# Tuning a nanobody against a TerB family protein

The target was a TerB family tellurite resistance protein from Gammaproteobacteria.

Target sequence: MTEKEYAIHMIRWINKLGLPDIEPAKRAFFMAKSFWKEGNTENFEAIKNELWLWVDNNGGPRITSERDMVIVRMIMCVASEDVTEVRDMGFFEDLLVSLGFSYDEAYEGTE

Starting nanobody, numbered sequentially along the chain: EVQLVESGGGVVQPGGSLRLSCVASRISVSLSVMAWYRQTPGNQRDWLATIFTRGHTKYADSVKGRFTVSRDNAKNTVYLQMNSLRPEDTALYYCRDMYGPYWGQGTLVTVSS

Folding the sequences together gives this model.
């Protein structure tokens, strides 16, 4: 998968799972779609900082049993100008597995 | 606060081996996703290897077959075993806790004859 194809793949997964009712997460996801699907310029630094603040204020980064927390972390993967690291590492797929998907389901279509 | 302390870097000849350690505090490495990165001067940090909470591992193509990531839960420590080292492996090596914004301070590896 190219970088753009992988980012769109992540966006499709997040749409399927549903956005949490968390304002900075919704805005970050909108910015990610704007950048990857529409080709607009976006700066993700500030929104990522807002998301980390939300994470810290809502139980911290270790709450992987919470569906909304996992989806926020998934949004953070695609709210970036460069998704090469996430793609190569498989971190997004591991987040899907933590939601109960199999590895085969999580990696489907990534080649 | 979470702290990650890397150690085990040093000077080694090409073809040699080193084992890097990352000791964590205030988190359990068995409940986190831990990764190794390296950085050469003037470049961004490059991802090398990851050990996931469930124990499976992934590697960057540049180090696959030469580097092995592992952990010792009793010591709360993550390791990077580096074999068949090359001059291009010379870098500052960092460990990272992927569930937070936490990085270690780095340990320097120099591969030279």
């Amino acid at each position: 998968m190219t970088e753009k194809e992988y980012a769109i793949h992540m966006i499709r997964w997040i749409n399927k799972l549903g956005l949490p009712d968390i304002e900075p997460a919704k805005r970050a996801f909108f910015m990610a779609k704007s950048f990857w699907k529409e080709g607009n310029t976006e700066n993700f630094e500030a929104i990522k900082n807002e998301l980390w603040l939300w994470v810290d204020n809502n139980g911290g980064p270790r709450i992987t049993s919470e569906r909304d927390m996992v989806i926020v972390r998934m949004i953070m993967c695609v709210a970036s100008e460069d998704v090469t690291e996430v793609r190569d590492m498989g971190f997004f797929e591991d987040l899907l597995v933590s939601l109960g998907f199999s590895y085969d389901e999580a990696y489907e279509g990534t080649e | 606060e979470v702290q990650l302390v890397e150690s085990g870097g040093g000077v080694v000849q090409p073809g040699g081996s080193l084992r890097l350690s990352c000791v964590a505090s205030r988190i359990s490495v068995s409940l986190s996703v831990m990764a190794w990165y390296r950085q050469t001067p003037g470049n961004q940090r490059d991802w090398l290897a990851t050990i996931f909470t469930r124990g499976h591992t992934k590697y960057a193509d540049s180090v696959k077959g030469r580097f092995t990531v592992s952990r010792d839960n009793a010591k709360n420590t993550v390791y990077l075993q580096m074999n068949s080292l090359r001059p291009e492996d010379t870098a500052l090596y960092y460990c990272r806790d992927m569930y937070g914004p936490y990085w270690g301070q780095g340990t320097l590896v120099t591969v030279s004859s």

All structures and binding outcomes here were predicted by computation rather than measured.

## Step 1: R96T+Y102S

In the binder's CDR3 loop, R96 formed a salt bridge with target E85, and Y102 grazed target R62. Predicted affinity decreased relative to the starting design, which remained the reference. The variant could not be placed reliably on the target. Removing the charge that paired with E85 may have contributed.

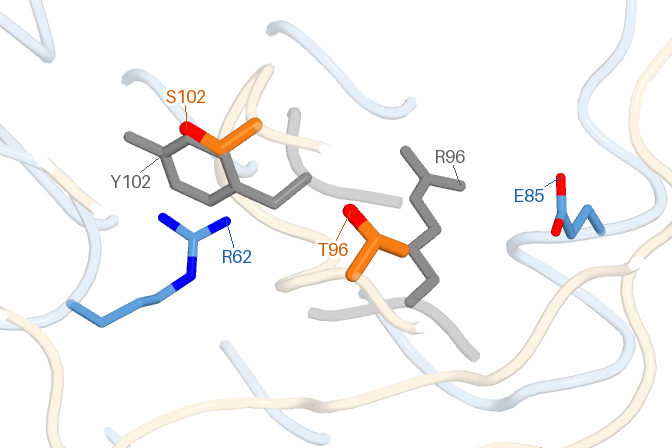
R96T+Y102S near target R62 and E85, with old side chains gray, new ones orange and target residues blue. Each close-up shows one of several predicted models, with close polar atoms joined by dashes; the text counts only contacts that most of the models share.

## Step 2: R54K+P101D

R54 in CDR2 made a salt bridge to target D94 and a hydrogen bond to target Y103, while P101 in CDR3 rested against target W52. Next to the reference, this variant was predicted to bind far better, and it became the new reference.

K54 only brushed target V97 and Y103, and D101 still lay against W52. Binder F52 gained contact with target G90, and binder K58 hydrogen-bonded to the backbone of target D88, though binder T50 left target M89. The interface may have settled more favorably, but neither substitution can be credited alone.

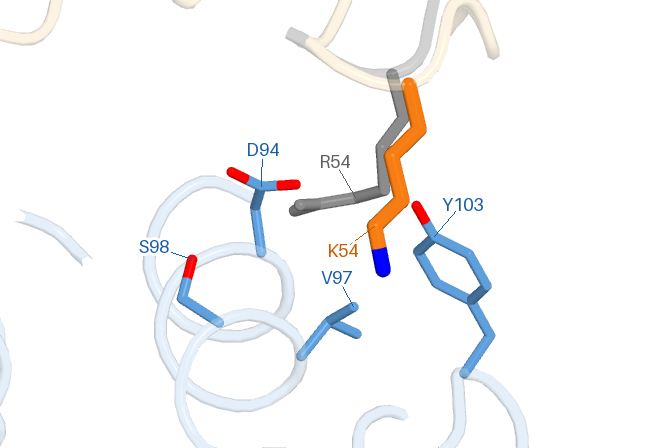
R54K beside target D94, V97, S98 and Y103.

## Step 3: M98H+Y102S

M98 in CDR3 nestled against target M89 and F91, with a backbone hydrogen bond to target R73; Y102 skimmed target R62. The bottom line was poorer predicted binding. H98 kept methionine's contacts, while S102 had no lasting partner. Polar histidine may suit this greasy patch less well, or the smaller serine may have been responsible.

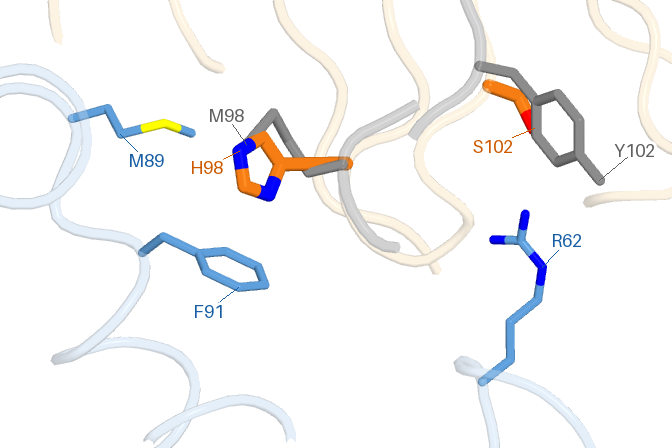
M98H+Y102S with target R62, M89 and F91.

## Step 4: V33R+D97G

V33 in CDR1 touched target F91, and D97 in CDR3 formed a salt bridge with target R62. The pair was predicted to leave the nanobody a far poorer binder, with no dependable binding arrangement. Arginine probably crowded the aromatic ring, while glycine removed a charge and may have loosened the loop.

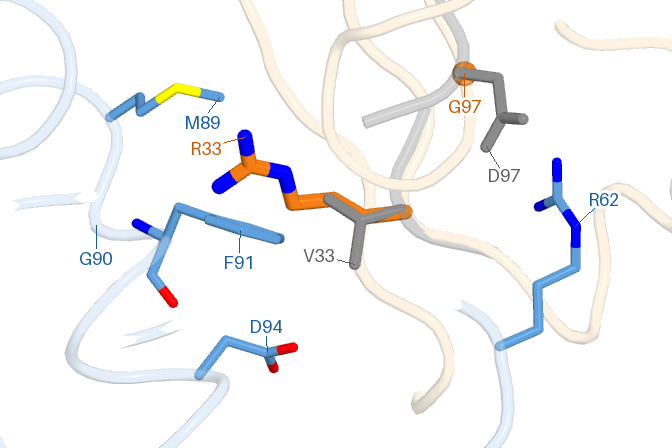
V33R+D97G overlaid on the reference pose, near target R62, F91 and D94.

## Step 5: R96Y+Y99D

Binder R96 paired with target E85. Y99 in CDR3 lay against target R62, T64 and F91 and made a backbone hydrogen bond to target R73. Introducing these substitutions sharply lowered modelled binding. Y96 found no steady partner, and D99 formed a salt bridge with R73. That bridge apparently could not repay the loss of both the aromatic packing and the E85 pairing.

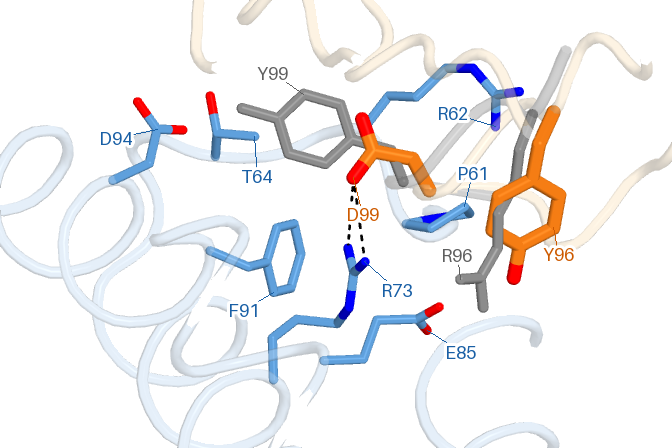
R96Y+Y99D among target R62, R73, E85 and F91.

## Step 6: S32V+A35Q

In CDR1, S32 lightly touched target R62, and A35 just reached target M89. The change greatly decreased computed affinity, and no reliable complex emerged. Position 35 usually has little room in a nanobody, so glutamine may have been too large, although valine could also have mattered.

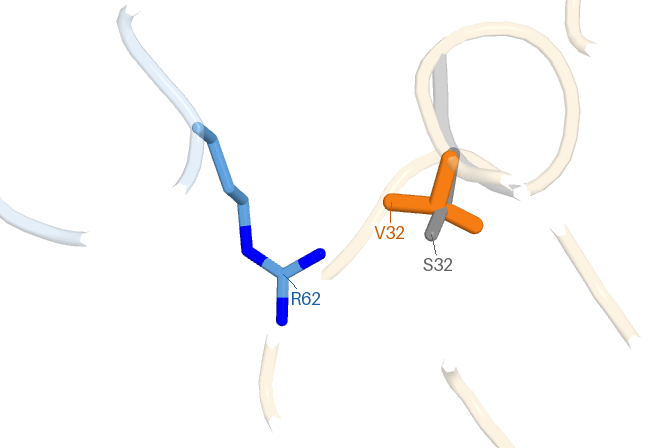
S32V overlaid on the reference pose, beside target R62.

## Step 7: V33W+K58M

Binder V33 sat against target F91, while K58 in CDR2 contacted target M89 and hydrogen-bonded to the backbone of target D88. Predicted affinity fell far below the reference, and the variant's placement was uncertain. Tryptophan plausibly overfilled the space beside F91, and methionine could not donate lysine's hydrogen bond.

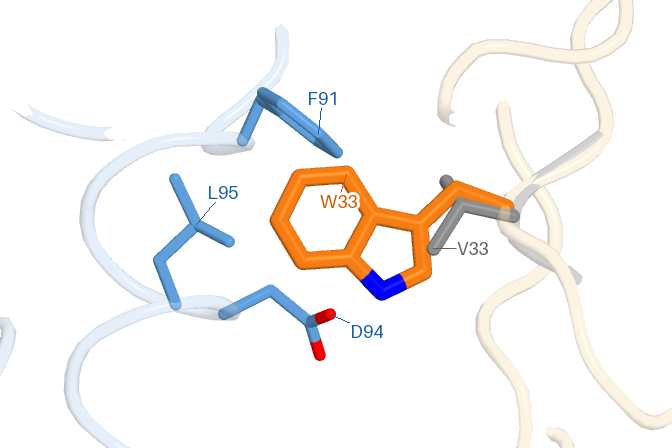
V33W overlaid on the reference pose, near target F91, D94 and L95.

## Step 8: K54R+Y99R

Binder K54 brushed target V97 and Y103, and binder Y99 packed against target R62, T64 and F91. Next to the reference, the variant was expected to bind far worse, and it had no convincing pose. Besides reversing an earlier substitution, it put a positive charge near target R62 and R73, where repulsion seems likely.

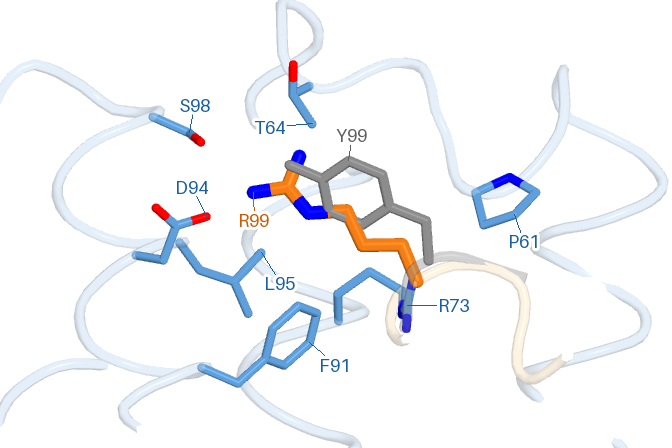
Y99R overlaid on the reference pose, near target R73, F91, D94 and L95.

## Step 9: I27V+D97S

Both binder residues engaged target R62, I27 in CDR1 by packing and D97 through a salt bridge. The computed result was poorer binding. Neither replacement held a steady contact, binder K58 let go of target D88 and M89, and binder Y99 lost its backbone bond to target R73. Shortening both side chains may have unsettled the wider interface.

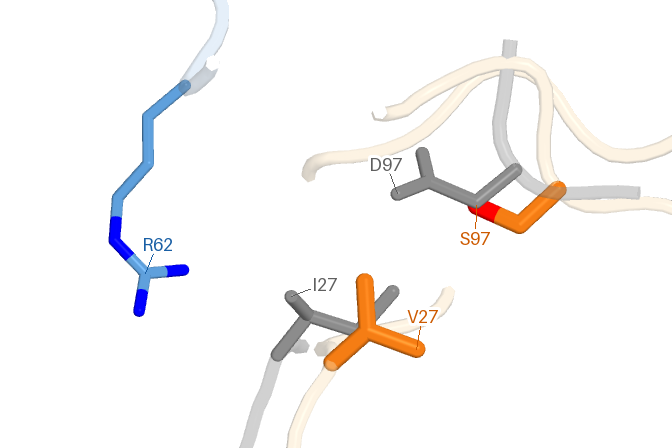
I27V+D97S around target R62.

## Step 10: V33T+T53M

Binder V33 rested on target F91, while T53 in CDR2 had no consistent contact. The pair was predicted to make a far better binder and was carried forward as the reference.

T33 kept the F91 contact and added a hydrogen bond to target D94. Threonine offers a hydroxyl at about valine's size, which probably suits a spot between a ring and an acid. M53 made no steady contact, though it may have helped indirectly. Binder I27 shifted from target R62 to I63, and binder W47 and T50 picked up target E85 and M89, respectively. Binder D97 lost its bridge to R62, suggesting that this pairing was dispensable.

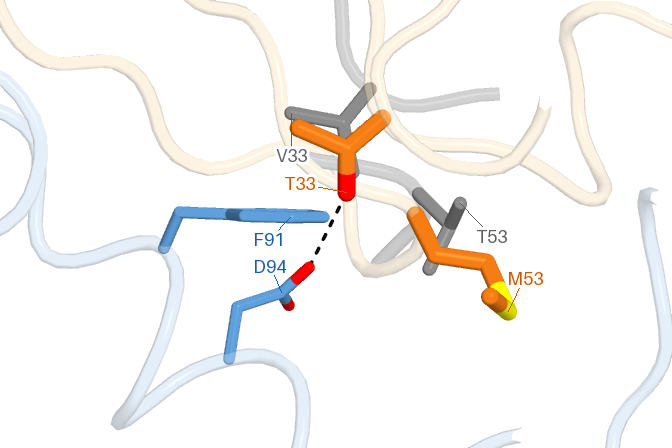
V33T+T53M with target F91 and D94.

## Step 11: L31V+S32G

These CDR1 residues both grazed target I63. Introducing the smaller side chains greatly lowered predicted binding. Neither kept a stable contact, binder I27 and D97 returned to target R62, and binder W47 and T50 lost their recent gains. The old residues may have supported a loop shape that favored the newer arrangement.

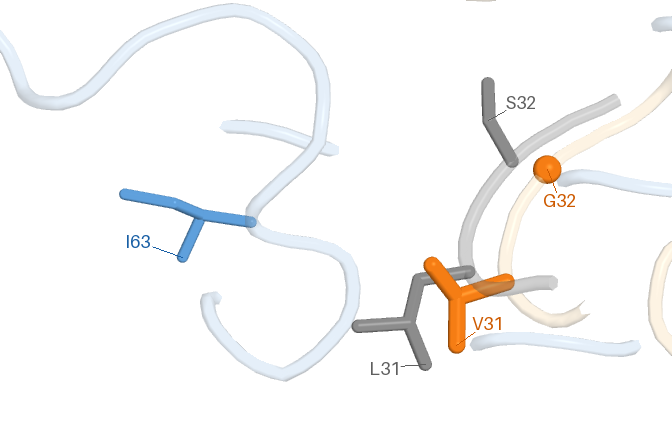
L31V+S32G beside target I63.

## Step 12: G100R+D101G

In CDR3, G100 made a backbone hydrogen bond to target R62, and D101 leaned on target W52. The change decreased modelled affinity by a wide margin. R100 touched target W52 and P61 and formed a salt bridge with target D56, while G101 lost contact. Binder I27, W47 and T50 again gave up packing on target I63, E85 and M89, which may have outweighed the new bridge.

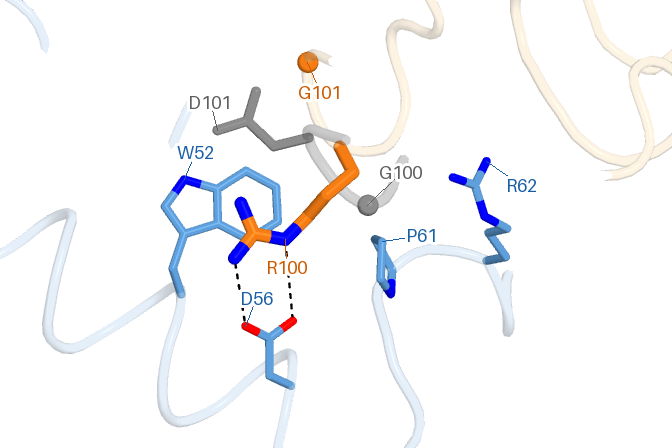
G100R+D101G near target W52, D56, P61 and R62.

## Step 13: M98I+Y99F

Binder M98 contacted target M89 and F91, and binder Y99 now lay against target I63, F91 and L95. Predicted affinity dropped steeply relative to the reference. I98 kept both partners, but F99 traded I63 and L95 for target R62 and T64, and the same I27, W47 and T50 contacts on the binder disappeared. Branched isoleucine may have fitted less easily than flexible methionine, though its effect was not isolated.

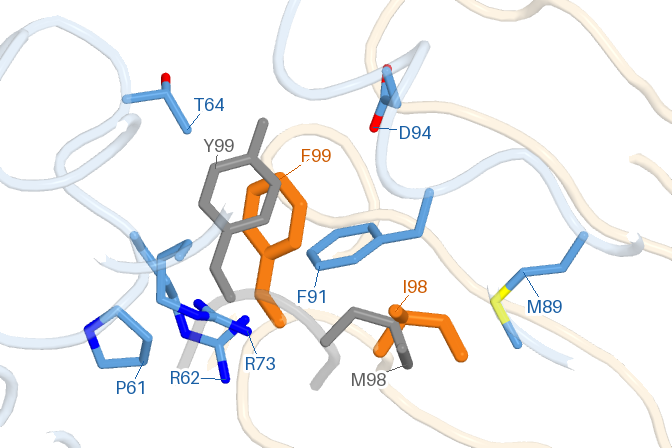
M98I+Y99F among target R62, T64, M89 and F91.

## Step 14: F52L+Y99F

F52 in CDR2 covered target G90 and D94. Binder Y99 touched target I63, F91 and L95, with a backbone bond to target R73. This variant was predicted to bind better than the reference and replaced it.

Both residues kept those contacts, with L52 adding target Y103 and F99 adding target S98. Hydrogen bonds involving backbone atoms linked binder T50 to target M89 and binder M53 to target D94, though binder H56 lost its bond to Y103. Slightly smaller side chains may have allowed a closer fit. Since Y99F also appeared in step 13, the contrast points to its companion substitutions.

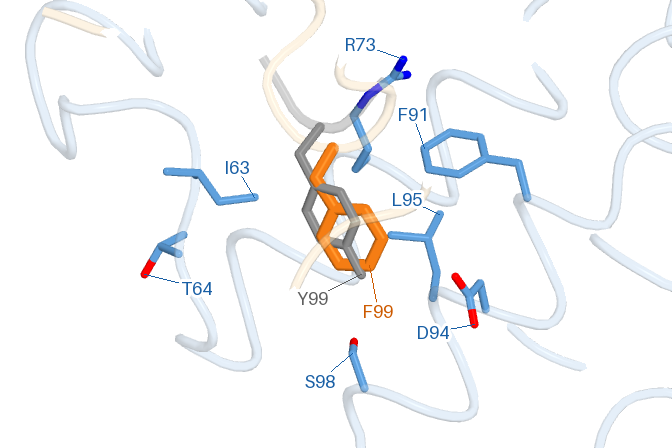
Y99F among target I63, F91, L95 and S98.

## Step 15: L31T+G100L

Binder L31 now had no regular contact, and the backbone of binder G100 hydrogen-bonded to target R62. Predicted binding was essentially unaffected, so the reference stayed. T31 remained out of contact, while L100 packed against R62, perhaps compensating for the lost bond.

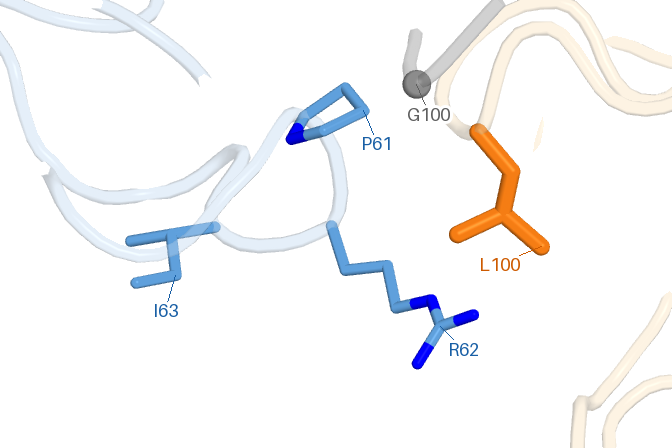
G100L beside target P61, R62 and I63.

## Step 16: T33R+D101F

Binder T33 touched target F91 and D94, hydrogen-bonding to the latter, and binder D101 met target W52. The pair was predicted to leave a much poorer binder, with no trustworthy pose. Crowding at position 33 would fit steps 4 and 7, although each case included a second substitution.

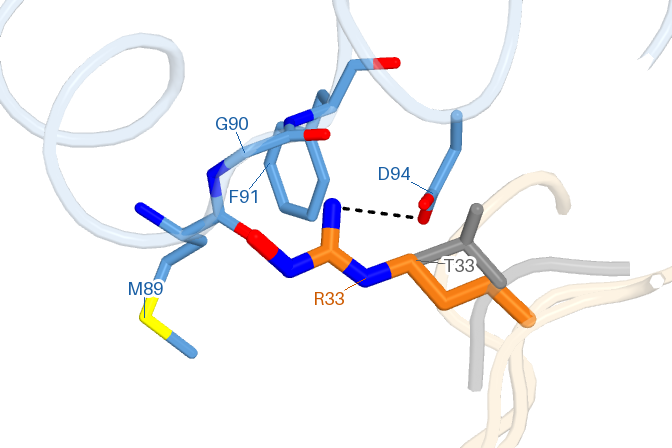
T33R near target M89, G90, F91 and D94.

## Step 17: A35K+Y102A

Binder A35 made glancing contact with target M89, and binder Y102 rested against target R62. Introducing the pair greatly lowered expected binding and left the complex poorly defined. Lysine may have been too long for position 35, like glutamine before it, while alanine removed a ring that could shelter R62.

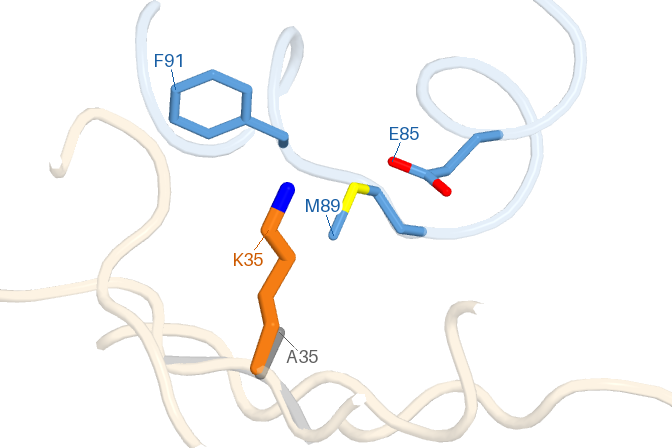
A35K overlaid on the reference pose, near target E85, M89 and F91.

## What this target wants

The best design came from step 14. It carried V33T+F52L+T53M+R54K+Y99F+P101D and was predicted to bind far better than the start, with a confidently modelled interface.

Final sequence: EVQLVESGGGVVQPGGSLRLSCVASRISVSLSTMAWYRQTPGNQRDWLATILMKGHTKYADSVKGRFTVSRDNAKNTVYLQMNSLRPEDTALYYCRDMFGDYWGQGTLVTVSS

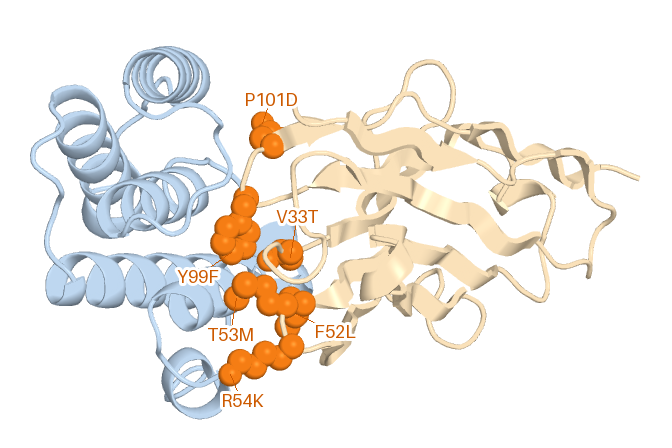
The final complex, with the target pale blue, the binder pale orange and side chains that differ from the start as orange spheres.

The predictions favored nonpolar cover for target M89, F91, L95 and I63, supplied by a flexible methionine at binder position 98 and an aromatic ring at 99, both with backbone bonds to target R73. Beside them, position 33 did best with a small side chain able to touch F91 and hydrogen-bond to target D94. Binder L52, M53 and K54 lined the target surface around D94, V97 and Y103, while binder Y37, W47 and T50 held target E85, D88 and M89. At the edge, binder D101 met target W52.

Because substitutions came in pairs, single-position lessons remain inferences. Still, the predictions disfavored bulky residues at binder positions 33 and 35, charges at 99, replacing R96 or M98, and trimming D97 or Y102. They tended to favor preserving broad, snug packing over adding a salt bridge at its expense.